# Designing a minibinder for maestro heat-like repeat-containing protein family member 2B (Palaeognathae)

Target: MVSVVSRCAESHFQLALSLVKEFTGTLKRKKSKARRTRATRAALLVMYGRMALRAPREQLLARVERDVVANVLQLYREGCQDAQLKLSLVQSVTEISLAIQAAGAGPRFELCCKRELLQTLLEVIQEEPQESPVHPRALVAMQQLSKLKPRLSREENRHLLAQCCQGIGRRRWLLHAHR

Starting binder: DIEELEKILEKMEKELKKLKKKLKKVIKNDDDEDLAAEFIKRFMKYGDLFEEAKELAEKIEKKQ

In silico complex, binder last:
Amino acid sequence: MVSVVSRCAESHFQLALSLVKEFTGTLKRKKSKARRTRATRAALLVMYGRMALRAPREQLLARVERDVVANVLQLYREGCQDAQLKLSLVQSVTEISLAIQAAGAGPRFELCCKRELLQTLLEVIQEEPQESPVHPRALVAMQQLSKLKPRLSREENRHLLAQCCQGIGRRRWLLHAHR
Amino acid sequence: DIEELEKILEKMEKELKKLKKKLKKVIKNDDDEDLAAEFIKRFMKYGDLFEEAKELAEKIEKKQ
């Protein structure tokens, strides 16, 4: 028996996702206005993260790759990648990762785009100047994302940590990454 | 409790209509950061109503 909670959550998540996707679509048509759409792109990144946290478990796992992560990455790549857009990206990735964990994905769900997301977060760390407030938040996002399947090899994990330390400055951020 | 859930669903429908109208304005005025911020704020209100409906629906299921 499908519960009242499950049916309510499914219908309203679908409506919310359709609105946010429609909003995203308008930005794709305005490719020459990346600087003018900065606040809008940051808002959309935040909204995708919040929708993921609220999504019904099965709908999230079925849709997160194409309808959430692909749009988040595209919004970031096509936007003006200043510190505020990076903070919004990092917040969105953290929330998406937490939502997938909360959905109880277990061994059956693997995030195909995990390595692409990790690489994007490394680029954020490398691009931001030393002592940027973006760095600690990007590390949290990487930590949460790393908990998802597929698991990285031992060597991949070492390289990820080394690149994070190099981008952040050795001593201050090693304590954060160690957690 | 069922009547209260129906009231919340009605509020959600009203908020959805406001969201659709606001989205049209944001699309039309694509460089207006204040309109985008207002859309975000209203979208978060819709999310809060959703959580309230979810909690009440869970309560109704426990009684059955």

Every structure and binding outcome here comes from computation, not from experiment.

## Mutant 1

Q: True or false: with binder replacements A36→H, F43→W, Y46→M and E61→L, predicted binding is weaker than for the starting design.

A: True, it is predicted to bind less well. All four sit in the binder's second helix. Neither design has a reliable placement on the target, so contacts cannot explain the drop. The start remains the running best.

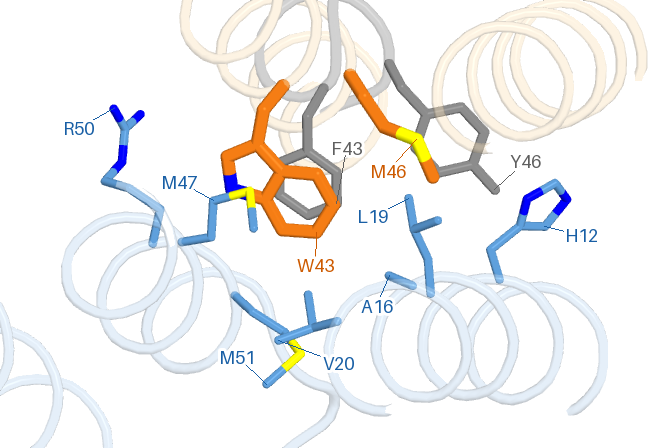
F43→W and Y46→M near target H12, A16 and M47, with old side chains gray, new ones orange and target residues blue. Throughout, dashed lines are the polar contacts of just the one model drawn; the text goes by what most predictions agree on, which may be fewer bonds.

## Mutant 2

Q: Are L9→F and K22→S, in the first helix, predicted to be favourable for binding?

A: Yes, favourable, and this becomes the running best. The binder now has a credible placement, but neither new residue holds a consistent target contact, so the cause is unclear.

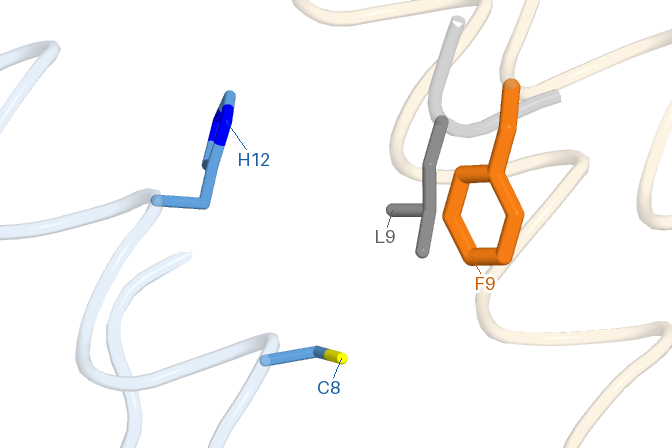
L9→F with target C8 and H12.

## Mutant 3

Q: Do E33→Q and E51→A make the modelled binder stickier?

A: No, about equally sticky, so neither is kept. Binder position 33 goes from grazing target R36 to hydrogen bonding with its backbone, while the short A51 gives up most of the packing against target R54. The two effects may cancel.

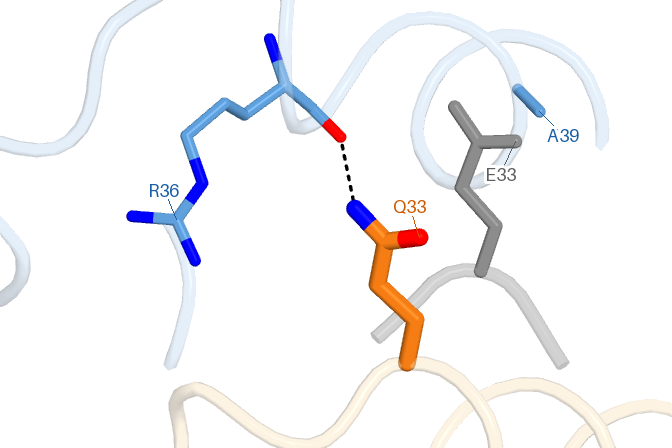
E33→Q with target R36 and A39.

## Mutant 4

Q: Are L23→Y and V26→I expected to enhance or reduce affinity?

A: They are expected to reduce it greatly, and both are dropped. In the running best, L23 lies against target L19, E22 and F23, and V26 also meets target F23. The mutant has no reliable placement. Larger side chains may crowd this patch, though neither replacement is tested alone.

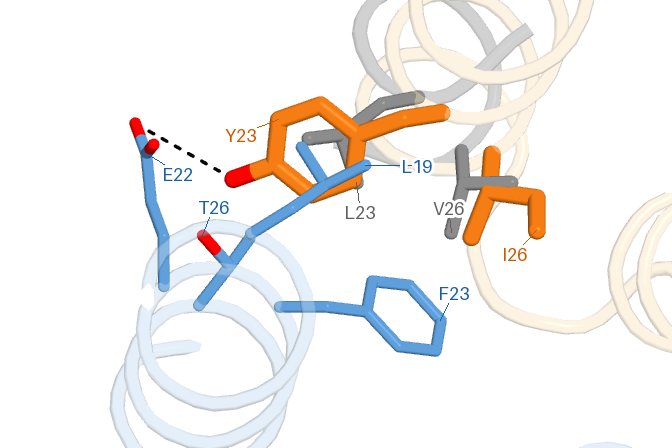
L23→Y and V26→I with target L19, E22, F23 and T26.

## Mutant 5

Q: If I27→E and E58→M were made, would predicted binding suffer?

A: No, it would hold steady, and the running best stands. Binder E27 keeps the packing on target E22 and adds target T26, but brings two negative charges together. Binder M58 only brushes target V5. Extra contact may offset the repulsion.

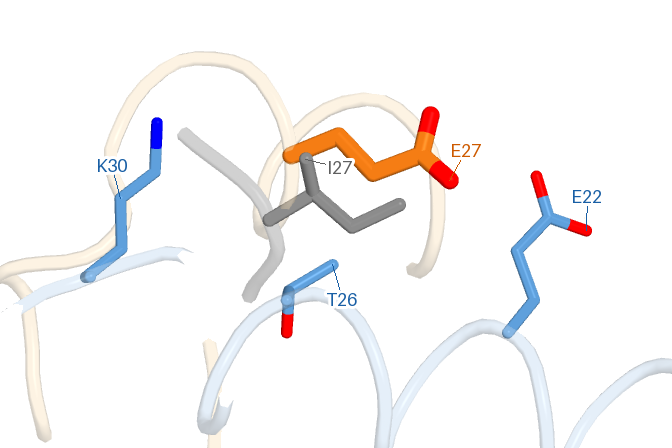
I27→E with target E22, T26 and K30.

## Mutant 6

Q: True or false: with I27→K and F50→M, predicted binding falls below the running best.

A: False; it is predicted to bind better, and both are kept. Binder K27 still packs on target E22 and adds a salt bridge, plausibly suiting that acid better than isoleucine or glutamate does. Binder position 50 shifts from target C8, A9 and H12 to F13, while binder F9 now meets target C8 and H12. Either replacement could supply the gain.

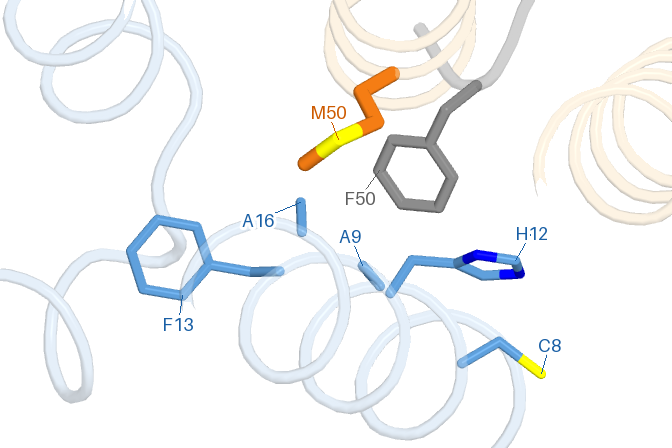
F50→M with target C8, A9, H12, F13 and A16.

## Mutant 7

Q: Would L23→V and I40→A be favourable for predicted binding?

A: No, strongly unfavourable, and both are discarded. Binder L23 covers target L19, E22 and F23, and binder I40 covers target F23, T40, A43 and M47. With both shortened, no dependable placement remains, probably because too much hydrophobic packing around target F23 is lost.

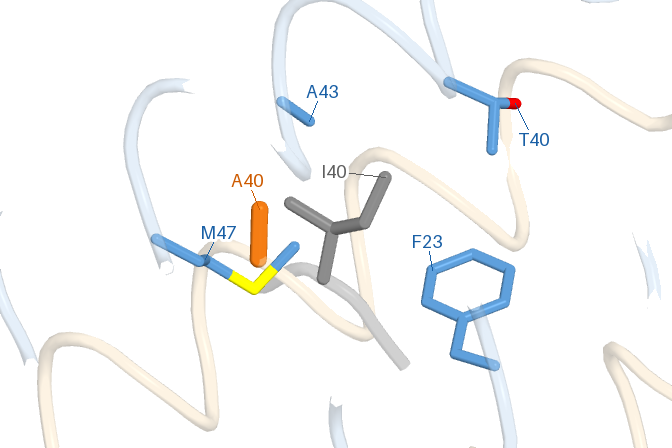
I40→A with target F23, T40, A43 and M47.

## Mutant 8

Q: Do E13→D and A36→Q make the binder stickier in the prediction?

A: Yes, stickier, and both carry forward. Binder Q36 keeps alanine's contact with target F23 and reaches target T40, whose hydroxyl makes it a natural hydrogen-bond partner. Binder D31 gains a salt bridge to target K33. These may outweigh the loss at binder position 13, where the shorter acid gives up a hydrogen bond and only skims target H12.

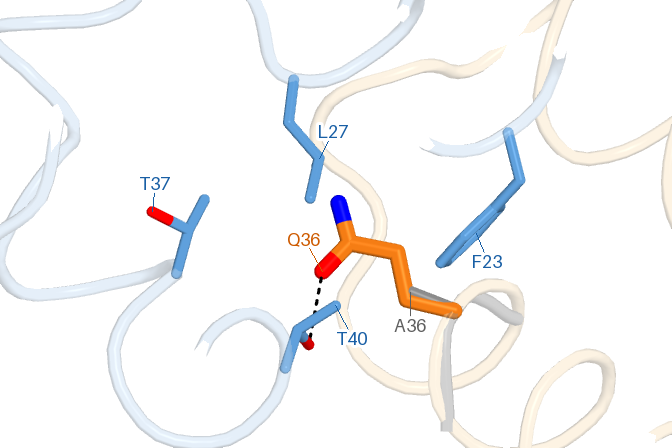
A36→Q with target F23, L27, T37 and T40.

## Mutant 9

Q: Are E51→Q and A57→I expected to raise or lower affinity?

A: They are expected to raise it, giving a new running best. Binder I57 packs on target V5, which alanine hardly reaches. Binder Q51 loses a salt bridge to target R54 but still rests against it. Binder F9, M50 and K54 also gain contacts, so broader packing may be responsible.

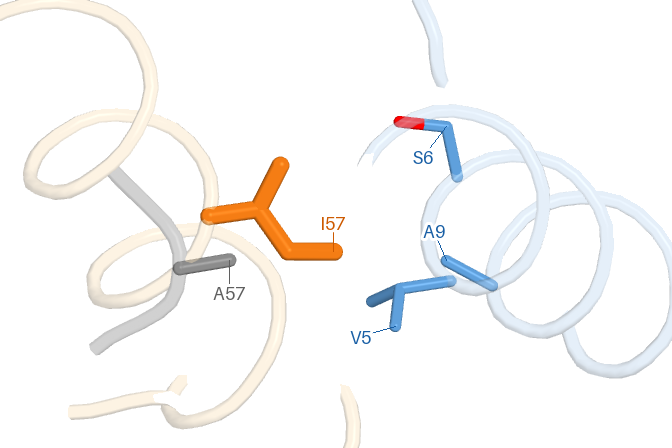
A57→I with target V5, S6 and A9.

## Mutant 10

Q: Would modelled binding suffer from F43→M and Y46→F?

A: No, it would stay about level, and the pair is not adopted. Binder M43 covers the same target residues as phenylalanine: A16, V20, M47 and M51. Binder F46 loses tyrosine's hydrogen bonds to target H12 but still packs on target H12 and A16, suggesting that the ring matters more than the hydroxyl.

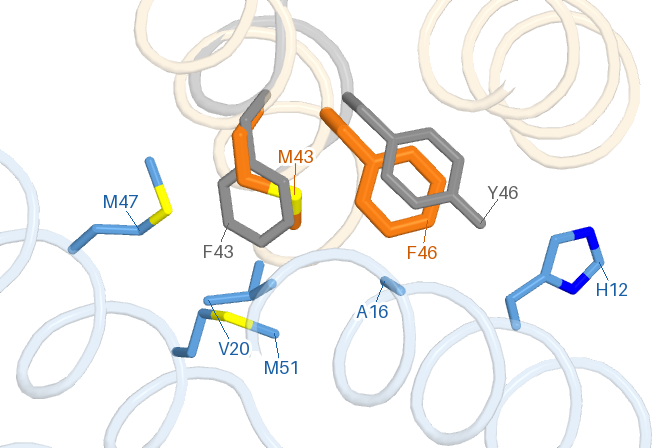
F43→M and Y46→F with target H12, A16, V20, M47 and M51.

## Mutant 11

Q: True or false: L16→I, A37→L, Y46→F and G47→L together weaken predicted binding.

A: False; it improves, and all four are kept. Binder I16 firms up faint contacts with target H12 and L15, and binder L37 reaches target A39. Binder F46 again loses its hydrogen bonds but adds target F13. Where glycine scarcely meets target R54, binder L47 lies across target R50, M51 and R54; arginine's long carbon chain can pack against leucine.

Added nonpolar contact plausibly outweighs a lost salt bridge between binder D48 and target R54, but no single replacement can take the credit.

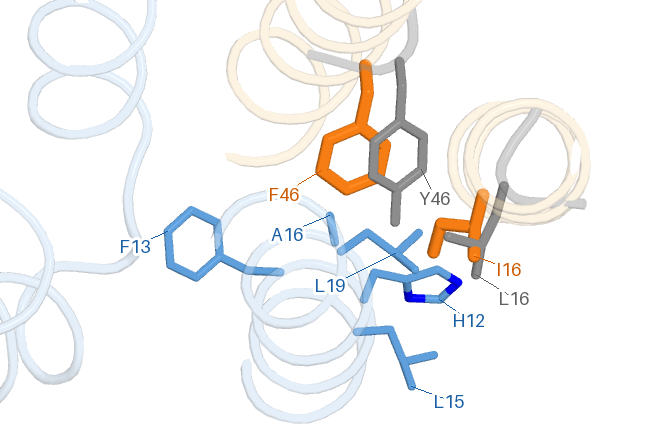
Y46→F and L16→I with target H12, F13, L15, A16 and L19.

## Mutant 12

Q: Are K20→R and D30→P favourable for computed binding?

A: They are neutral, and neither is kept. Binder R20 rests on target L19 just as lysine does. In the binder's loop, P30 contacts target T26 instead of K30, and the salt bridge from binder D31 to target K33 disappears. Small packing gains elsewhere may compensate.

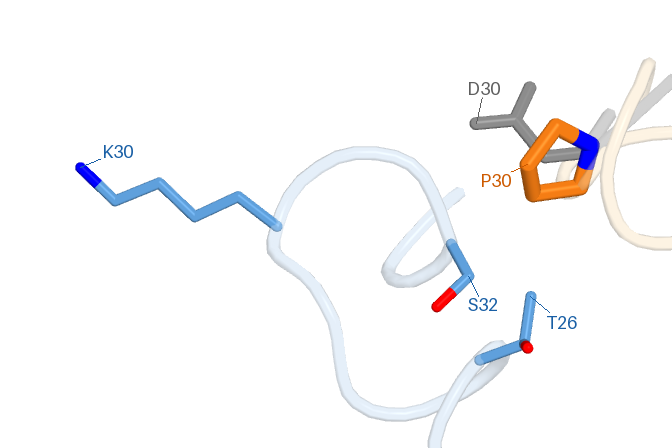
D30→P with target T26, K30 and S32.

## Mutant 13

Q: Do K17→E and K20→R make the modelled binder stickier?

A: No, about equally sticky, so the running best is unchanged. Binder position 17 has no lasting target contact with either charge, and binder position 20 keeps its packing on target L19.

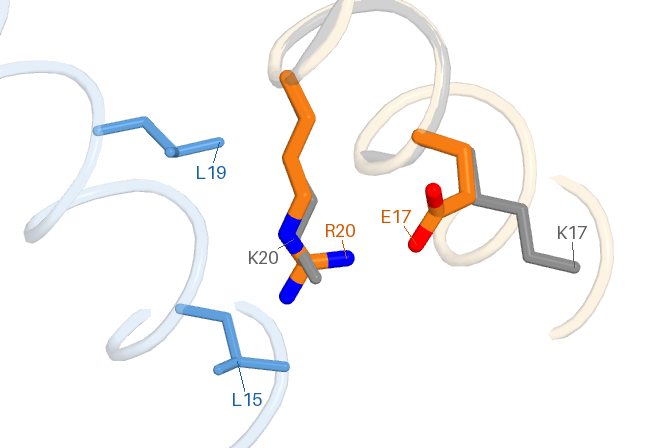
K20→R and K17→E with target L15 and L19.

## Mutant 14

Q: Are K20→R and K54→M expected to be affinity-enhancing or affinity-reducing?

A: They are expected to be neither, and are set aside. Binder R20 again meets target L19. Binder M54 packs on target P56, giving up lysine's packing on target R54 and its hydrogen bonds to the backbone of target L53, R54 and A55. Those bonds appear replaceable.

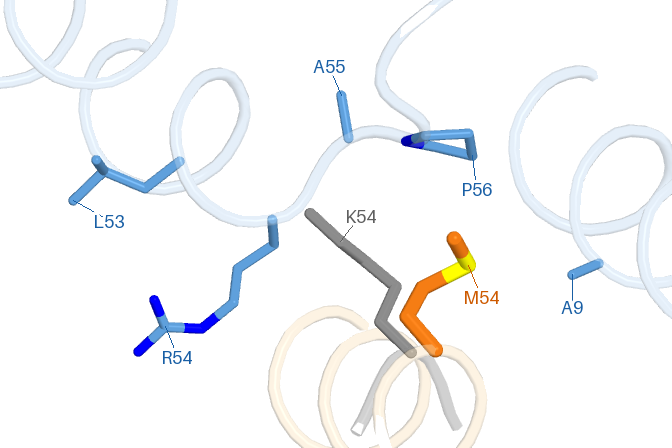
K54→M with target A9, L53, R54, A55 and P56.

## Mutant 15

Q: If F9→V and M50→V were made, would predicted binding suffer?

A: No, it would hold steady, and the running best stays. Binder V9 keeps target V5 and A9 but loses C8 and H12. Binder V50 keeps target F13 and R54 but loses A9. Binder E6, M12 and D13 pick up packing nearby, perhaps making up for the smaller side chains.

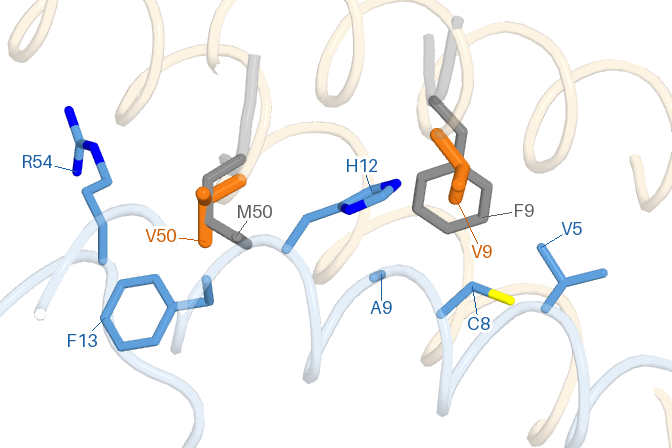
F9→V and M50→V with target V5, C8, A9, H12, F13 and R54.

## What this target wants from a binder

The overall best is mutant 11, which also carries the replacements of mutants 2, 6, 8 and 9. It has a confidently modelled interface and is predicted to bind far better than the start.

Final binder: DIEELEKIFEKMDKEIKKLKKSLKKVKKNDDDEDLQLEFIKRFMKFLDLMQEAKELIEKIEKKQ

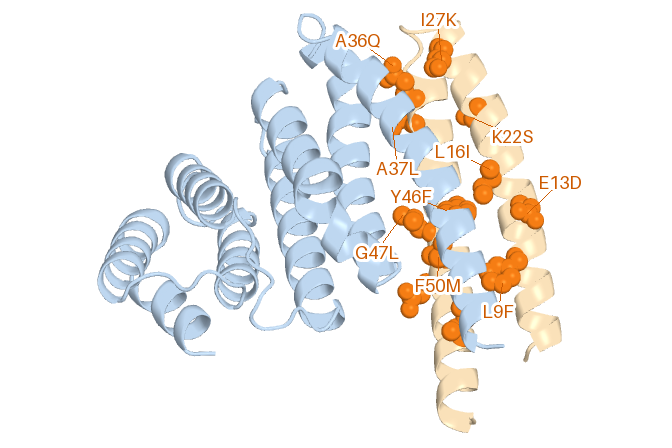
The whole final complex, with the target pale blue, the binder pale orange and side chains that differ from the start as orange spheres.

The predictions favour broad hydrophobic contact from both binder helices. Binder L23, V26, F39 and I40 gather around target F23, while binder F43 covers target A16, V20, M47 and M51. Nonpolar side chains also suit binder positions 9, 16, 46 and 50 around target H12 and F13, position 47 against target R50, M51 and R54, and position 57 against target V5. There is some latitude: paired replacements tolerate methionine at binder position 43 and valine at 9 and 50.

Around this core, the predictions favour matched polar partners: binder K27 for target E22, binder Q36 for target T40, and binder D31 for target K33 and R36. Binder positions 17, 20 and 54 accept the alternatives tried.

Above all, the predictions argue against resizing the side chains around target F23. Both the larger pair at binder positions 23 and 26 and the smaller pair at 23 and 40 cost the modelled complex its reliable placement.